The target was DNA-directed RNA polymerase IV subunit 7 from Arabidopsis thaliana.

Target sequence: MFIKVKLPWDVTIPAEDMDTGLMLQRAIVIRLLEAFSKEKATKDLGYLITPTILENIGEGKIKEQTGEIQFPVVFNGICFKMFKGEIVHGVVHKVHKTGVFLKSGPYEIIYLSHMKMPGYEFIPGENPFFMNQYMSRIQIGARVRFVVLDTEWREAEKDFMALASIDGDNLGPF

Starting minibinder sequence: MSENKLVVSLFAQSTIKMLKFLYPEHSEEDVSYGIEKNVRYFFDSKINLEEFRKRLLNKMKALDENPHYKSFV

Modelled complex:
């Protein structure tokens, strides 16, 4: 689910990029986006997607080691985090005999076990897939509506994994 | 089915609002071009988060490089 957040952040600007008014605000947003790429995700907020509005830009302080200027900023932004029991849409990107792997927004590792696909049978071949008695397929590129069974924060990787199920009403390929 | 379209639209609108604020010298059409499409691509997993942010940064850079300040302060 997408979450609106308000966060403090210390933003560092090189002296050559210093400006005033909107030009400074543009530089700060650019630096926030760059910083978000390095941080990937947080356990509590999930994935930091983008800032939206800068609420406050405090007084800049010169960093003695580098001569860069550090601004204490408060910004509004958008995060993405999956919660247990949430119904989500994803896309199949890998098929194994035991299940499939899905992607959904910033979540790149979502596992849907064959044990959670009631009525689906694995069809091997050059392009393997799962199929039910109604000829509905779960194959690479398929869009799947699933329930989040669980999530796992991986501290070393700074990302999340998730477990999915289509065992329930109105779940599966669509 | 409309749930995902609504979420994509609200996300895209928030991003466009930010860019309109930061780049008032550009038309709404120029600012908004491609934003909803790339939000949809990201939500549909056609691009990952890193690629989405890269495209947003490239758009901001393009807006910076084409200012229309000759008639203003």
């Amino acid at each position: 689910m997408f979450i609106k957040v308000k966060l403090p952040w210390d933003v560092t600007i090189p002296a050559e990029d210093m400006d005033t008014g909107l030009m400074l605000q543009r530089a700060i947003v650019i630096r926030l986006l760059e910083a978000f790429s390095k941080e990937k995700a947080t356990k509590d907020l999930g994935y930091l997607i983008t800032p939206t509005i800068l609420e406050n830009i405090g007084e800049g302080k010169i960093k003695e080691q580098t001569g860069e200027i550090q601004f204490p900023v408060v910004f509004n932004g958008i995060c993405f985090k999956m919660f247990k029991g949430e119904i989500v849409h994803g896309v199949v990107h890998k098929v194994h005999k035991t299940g499939v792997f899905l992607k959904s927004g910033p979540y790149e590792i979502i596992y849907l076990s064959h044990m959670k696909m009631p009525g689906y049978e694995f069809i091997p071949g050059e392009n393997p897939f799962f199929m039910n008695q109604y000829m509905s397929r779960i194959q690479i590129g398929a869009r799947v509506r699933f329930v989040v069974l669980d999530t796992e924060w991986r501290e070393a990787e700074k990302d999340f994994m998730a477990l999915a199920s289509i065992d329930g009403d109105n779940l599966g390929p669509f | 089915m409309s749930e995902n379209k609504l979420v994509v639209s609200l996300f895209a609108q928030s991003t466009i609002k930010m860019l309109k604020f930061l780049y008032p010298e550009h038309s709404e059409e120029d600012v908004s071009y491609g934003i909803e499409k790339n939000v949809r691509y990201f939500f549909d997993s056609k691009i990952n988060l890193e690629e989405f942010r890269k495209r947003l940064l490239n758009k901001m850079k393009a807006l910076d490089e084409n200012p229309h300040y000759k008639s203003f302060v």

Every binding verdict came from a predicted interface, with structures and outcomes alike computed rather than measured.

## Mutant 1: N4R, T15H

The pair N4R and T15H was modeled, and it appeared to impair binding slightly. In a binder loop, R4 kept the hydrogen bond that N4 had made to target H89, but brought a positive charge near target R143. In helix 1, H15 hydrogen-bonded to target T50, which T15 had only grazed. Charge repulsion may have outweighed that gain, though neither edit was tested alone. The starting design remained the parent sequence.

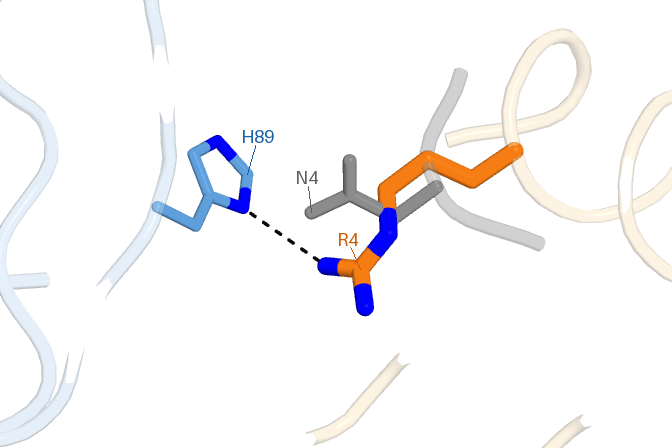
Binder edit N4R beside target H89, with the old side chain gray, the new one orange and the target residue blue. The close-ups each come from a single predicted structure, whose polar contacts are dashed; the text counts only contacts that most of the models share.

## Mutant 2: F21N, L56W

Given F21N and L56W, the binder was predicted to bind worse. Its F21 ring in helix 1 had rested against target L22 and Q25, and the smaller, polar asparagine gave up nearly all of that contact. In helix 4, W56 stayed against target L33 and added a hydrogen bond to target T50, while binder D64 lost its salt bridge to target R26. Either the missing ring or the bulky tryptophan could have been responsible, and both edits were dropped.

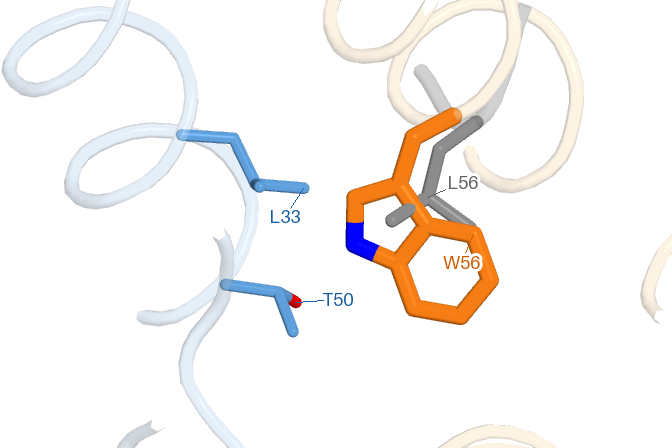
Binder edit L56W with target L33 and T50.

## Mutant 3: L57K

L57K was evaluated for its effect on binding, and the computed call was neutral. The helix 4 leucine had touched target I30, L33 and E34. Lysine lost I30 but kept the other two and formed a salt bridge with E34, plausibly an even trade of nonpolar contact for charge pairing. The parent sequence was unchanged.

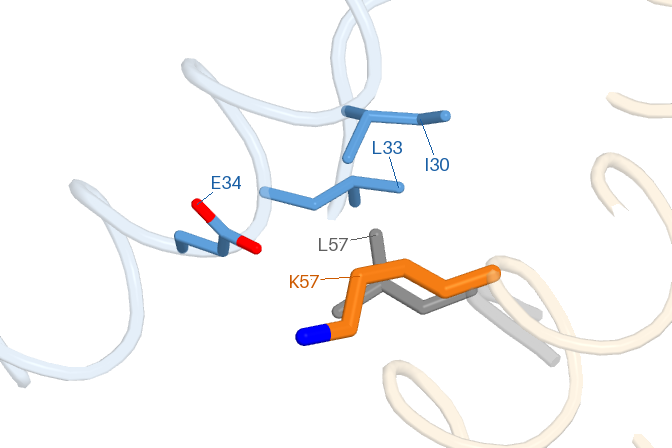
Binder edit L57K with target I30, L33 and E34.

## Mutant 4: F52I

The F52I mutant's predicted engagement with the target faded sharply, and no reliable bound arrangement emerged. F52, in binder helix 4, had only brushed target I49, so its contacts did not explain a loss this large. The ring may instead have supported the binder's own fold in a way that a smaller, branched side chain could not. F52 was retained.

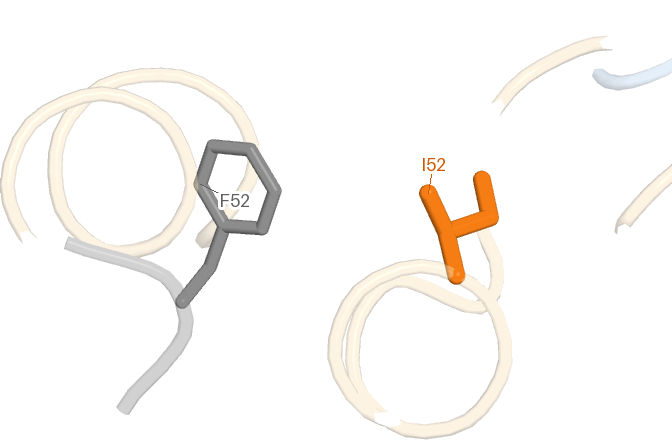
Binder edit F52I, with the old binder laid onto the new pose and no target residue near enough to draw.

## Mutant 5: N4H, P24L

Put simply, N4H with P24L left the binder predicted to stick about as before. Both edits lay in loops. Binder H4 still leaned on target H89 but lacked the asparagine's hydrogen bond, and binder L24 met target L22 as the proline had. Neither that bond nor the proline seemed essential, and the pair was not carried forward.

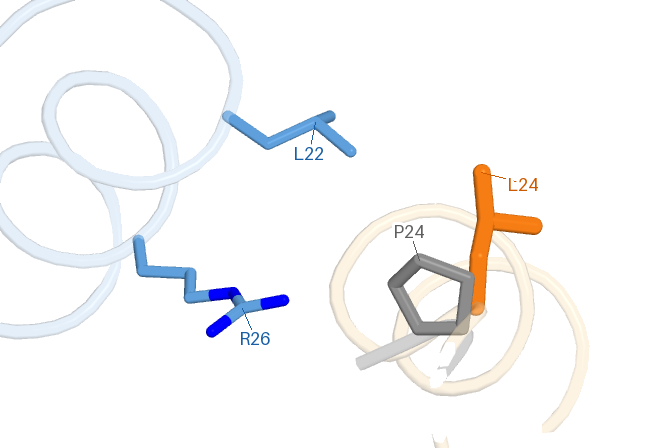
Binder edit P24L with target L22 and R26.

## Mutant 6: L22E

The edit modeled here was L22E, and it appeared to impair binding severely. Binder L22, in helix 1, had nestled among target Q25, R26 and V29, with a backbone hydrogen bond to R26. With glutamate, the binder could not be placed confidently. A charge was probably too costly to bury there, even beside an arginine. The leucine stayed.

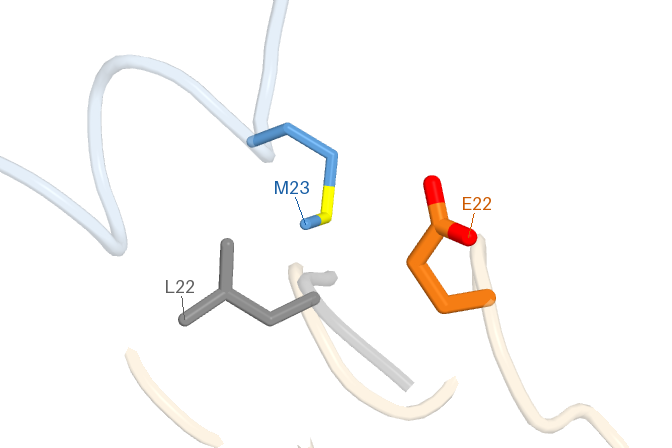
Binder edit L22E near target M23, with the old binder laid onto the new pose.

## Mutant 7: L56V, M60L

With L56V and M60L in helix 4, the binder was expected to bind worse. V56 still reached target L33, while L60 kept target V29 and exchanged target I30 for L33. Farther away, binder F11 and F43 both lost contact with target F2. The shorter side chains may have shifted how the binder sat, but their effects could not be separated. Neither was kept.

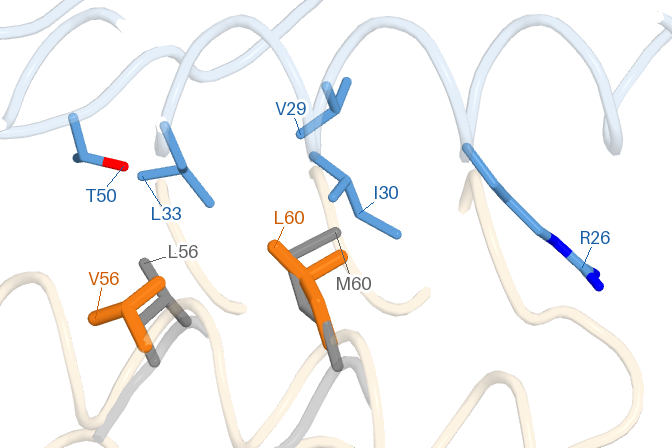
Binder edits M60L and L56V with target R26, V29, I30, L33 and T50.

## Mutant 8: L49I, M60Y

L49I and M60Y were evaluated together, and the predicted effect on binding was neutral. The new isoleucine in helix 4 held on to target Y47 and P106 but lost target I49. Binder Y60 lay against target V29 and L33 in place of V29 and I30. Leucine had made the same exchange in mutant 7, suggesting that this shift alone did not explain the earlier loss. The parent sequence stood.

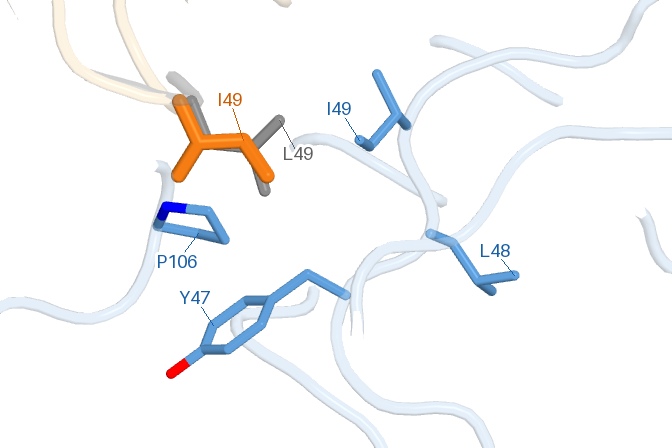
Binder edit L49I with target Y47, L48, I49 and P106.

## Mutant 9: D44M, L56V

For the mutant carrying D44M and L56V, modeled engagement with the target weakened. M44, in binder helix 3, only skimmed target V91, as the aspartate had. V56 hardly reached target L33, against which leucine had been seated. Both mutants containing L56V fared worse, hinting that valine was too short, although it was never tested alone. Both edits were discarded.

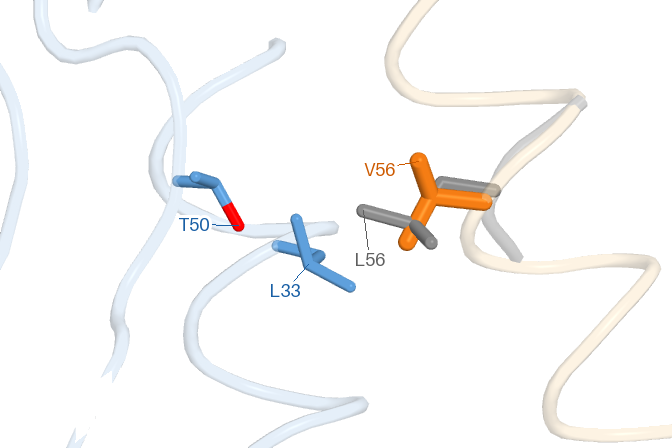
Binder edit L56V with target L33 and T50.

## Mutant 10: N48S

In short, N48S left the computed grip on the target about the same. Asparagine and serine in this binder loop each made only glancing contact with target E108, so the position probably contributed little. The edit was not adopted.

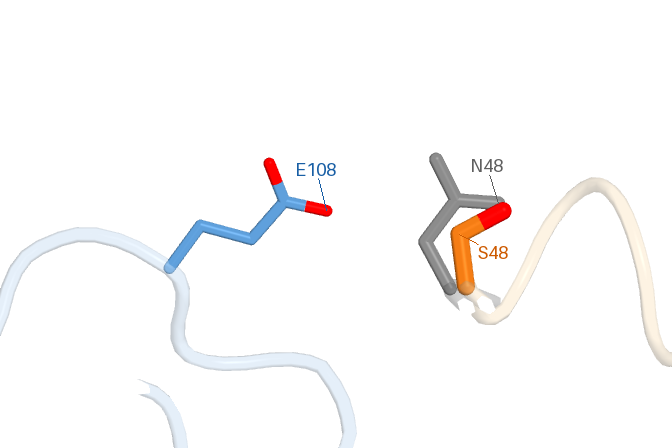
Binder edit N48S with target E108.

## Mutant 11: T15I, S45G

T15I and S45G were modeled together, and they appeared to enhance binding slightly. I15, in helix 1, settled against target T50, which threonine had scarcely reached. In the binder loop, G45 gave up serine's contact with target V91 and its hydrogen bond to the backbone of target K103, while neighboring D44 gained a salt bridge to target R143. Fuller nonpolar contact, a more flexible loop or both may have helped. This mutant became the parent sequence.

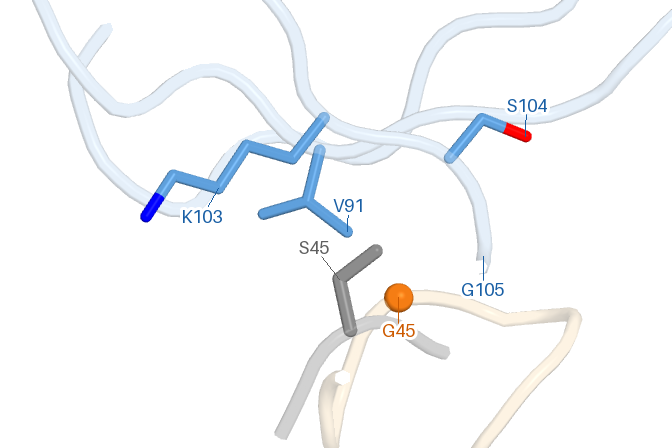
Binder edit S45G with target V91, K103, S104 and G105.

## Mutant 12: F43D, R53Q

Given F43D and R53Q, the new parent sequence was predicted to bind better. In helix 3, D43 traded the ring's contact with target F2 for a hydrogen bond to target H89 and a backbone-to-backbone bond with target G105. Binder D44 also gained a hydrogen bond to H89.

In helix 4, Q53 kept arginine's hydrogen bonds to the backbone of target L48 and I49, let go of target F36, and lay against target L33 and S37. That site apparently needed a hydrogen-bond donor more than a positive charge. Neither edit could be credited alone, and both entered the parent sequence.

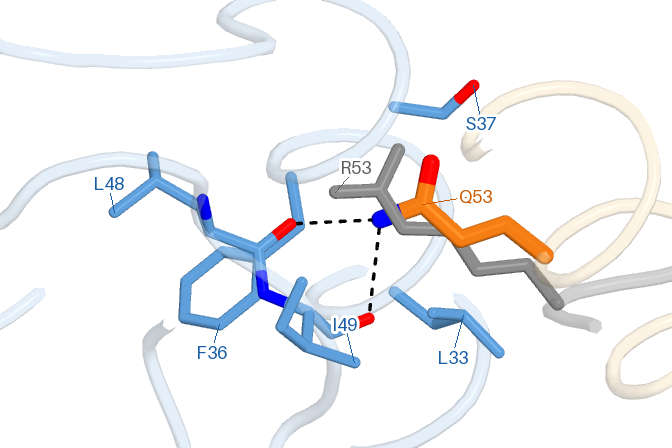
Binder edit R53Q with target L33, F36, S37, L48 and I49.

## Mutant 13: F42L

F42L was assessed, and the computed verdict on binding was neutral. In helix 3, leucine preserved the contacts with target F2 and I49 and the backbone hydrogen bond with target G105, but lost the ring's packing against target G105 and P106. A smaller hydrophobic side chain seemed sufficient, though the parent sequence kept F42.

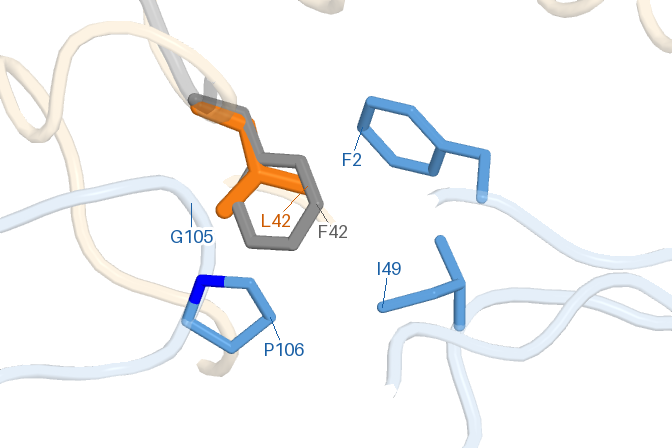
Binder edit F42L with target F2, I49, G105 and P106.

## Mutant 14: F11A

The F11A mutant's predicted engagement with the target intensified slightly. In helix 1, phenylalanine had touched target F2, I49 and I78, whereas alanine reached only F2. The binder's N-terminal loop changed partners: N4 left target H89, binder N4 and L6 formed backbone-to-backbone hydrogen bonds with target K4 and F2 respectively, and binder K5 met target M1. Removing the ring may have made room for this loop to lie along the target's first strand. The edit was kept.

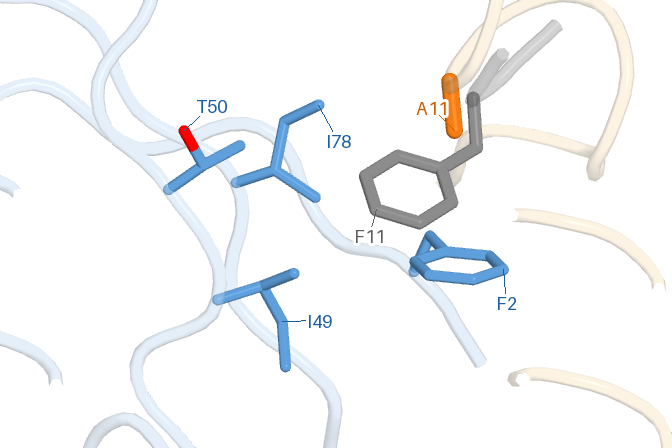
Binder edit F11A with target F2, I49, T50 and I78.

## Overall best

Mutant 14 ranked highest, carrying F11A, T15I, F43D, S45G and R53Q. Its interface was modeled with confidence, and its predicted binding was far better than that of the starting design.

Final sequence: MSENKLVVSLAAQSIIKMLKFLYPEHSEEDVSYGIEKNVRYFDDGKINLEEFQKRLLNKMKALDENPHYKSFV

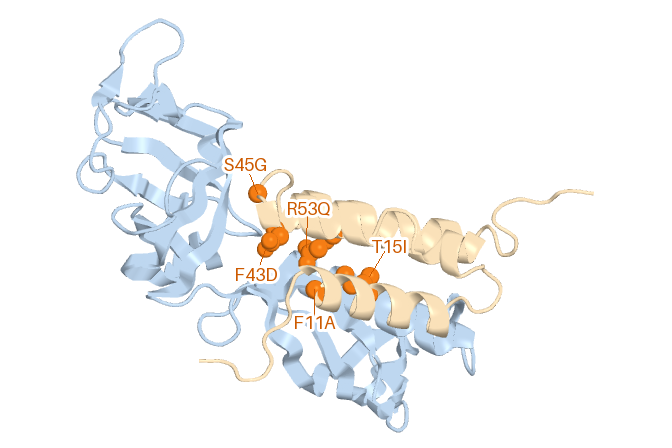
The whole final complex, with the target pale blue, the binder pale orange and the side chains that differ from the start as orange spheres.

## What the target wanted from a binder

The predictions favored hydrophobic side chains at binder positions 21, 22, 56 and 60, facing the target's helical surface from L22 to L33. Salt bridges flanked that patch, from binder E25 and D64 to target R26 and from binder K61 to target E34. Nonpolar binder residues at 15, 42 and 49 covered target Y47, I49, T50 and P106, with some latitude in shape at 42 and 49.

The favored designs also made hydrogen bonds to the target's backbone: binder Q53 to target L48 and I49, the backbone of binder F42 and D43 to target G105, and the binder's N-terminal loop to target F2 and K4. That last pairing came with a small residue at binder position 11. Binder I15 with G45, and D43 with Q53, were supported only as pairs.

The predictions argued most strongly against an acidic residue at binder position 22 and against replacing binder F52 with isoleucine. On weaker evidence from paired edits, they also disfavored valine or tryptophan at binder position 56, a small polar residue at 21, and a positive charge near target R143.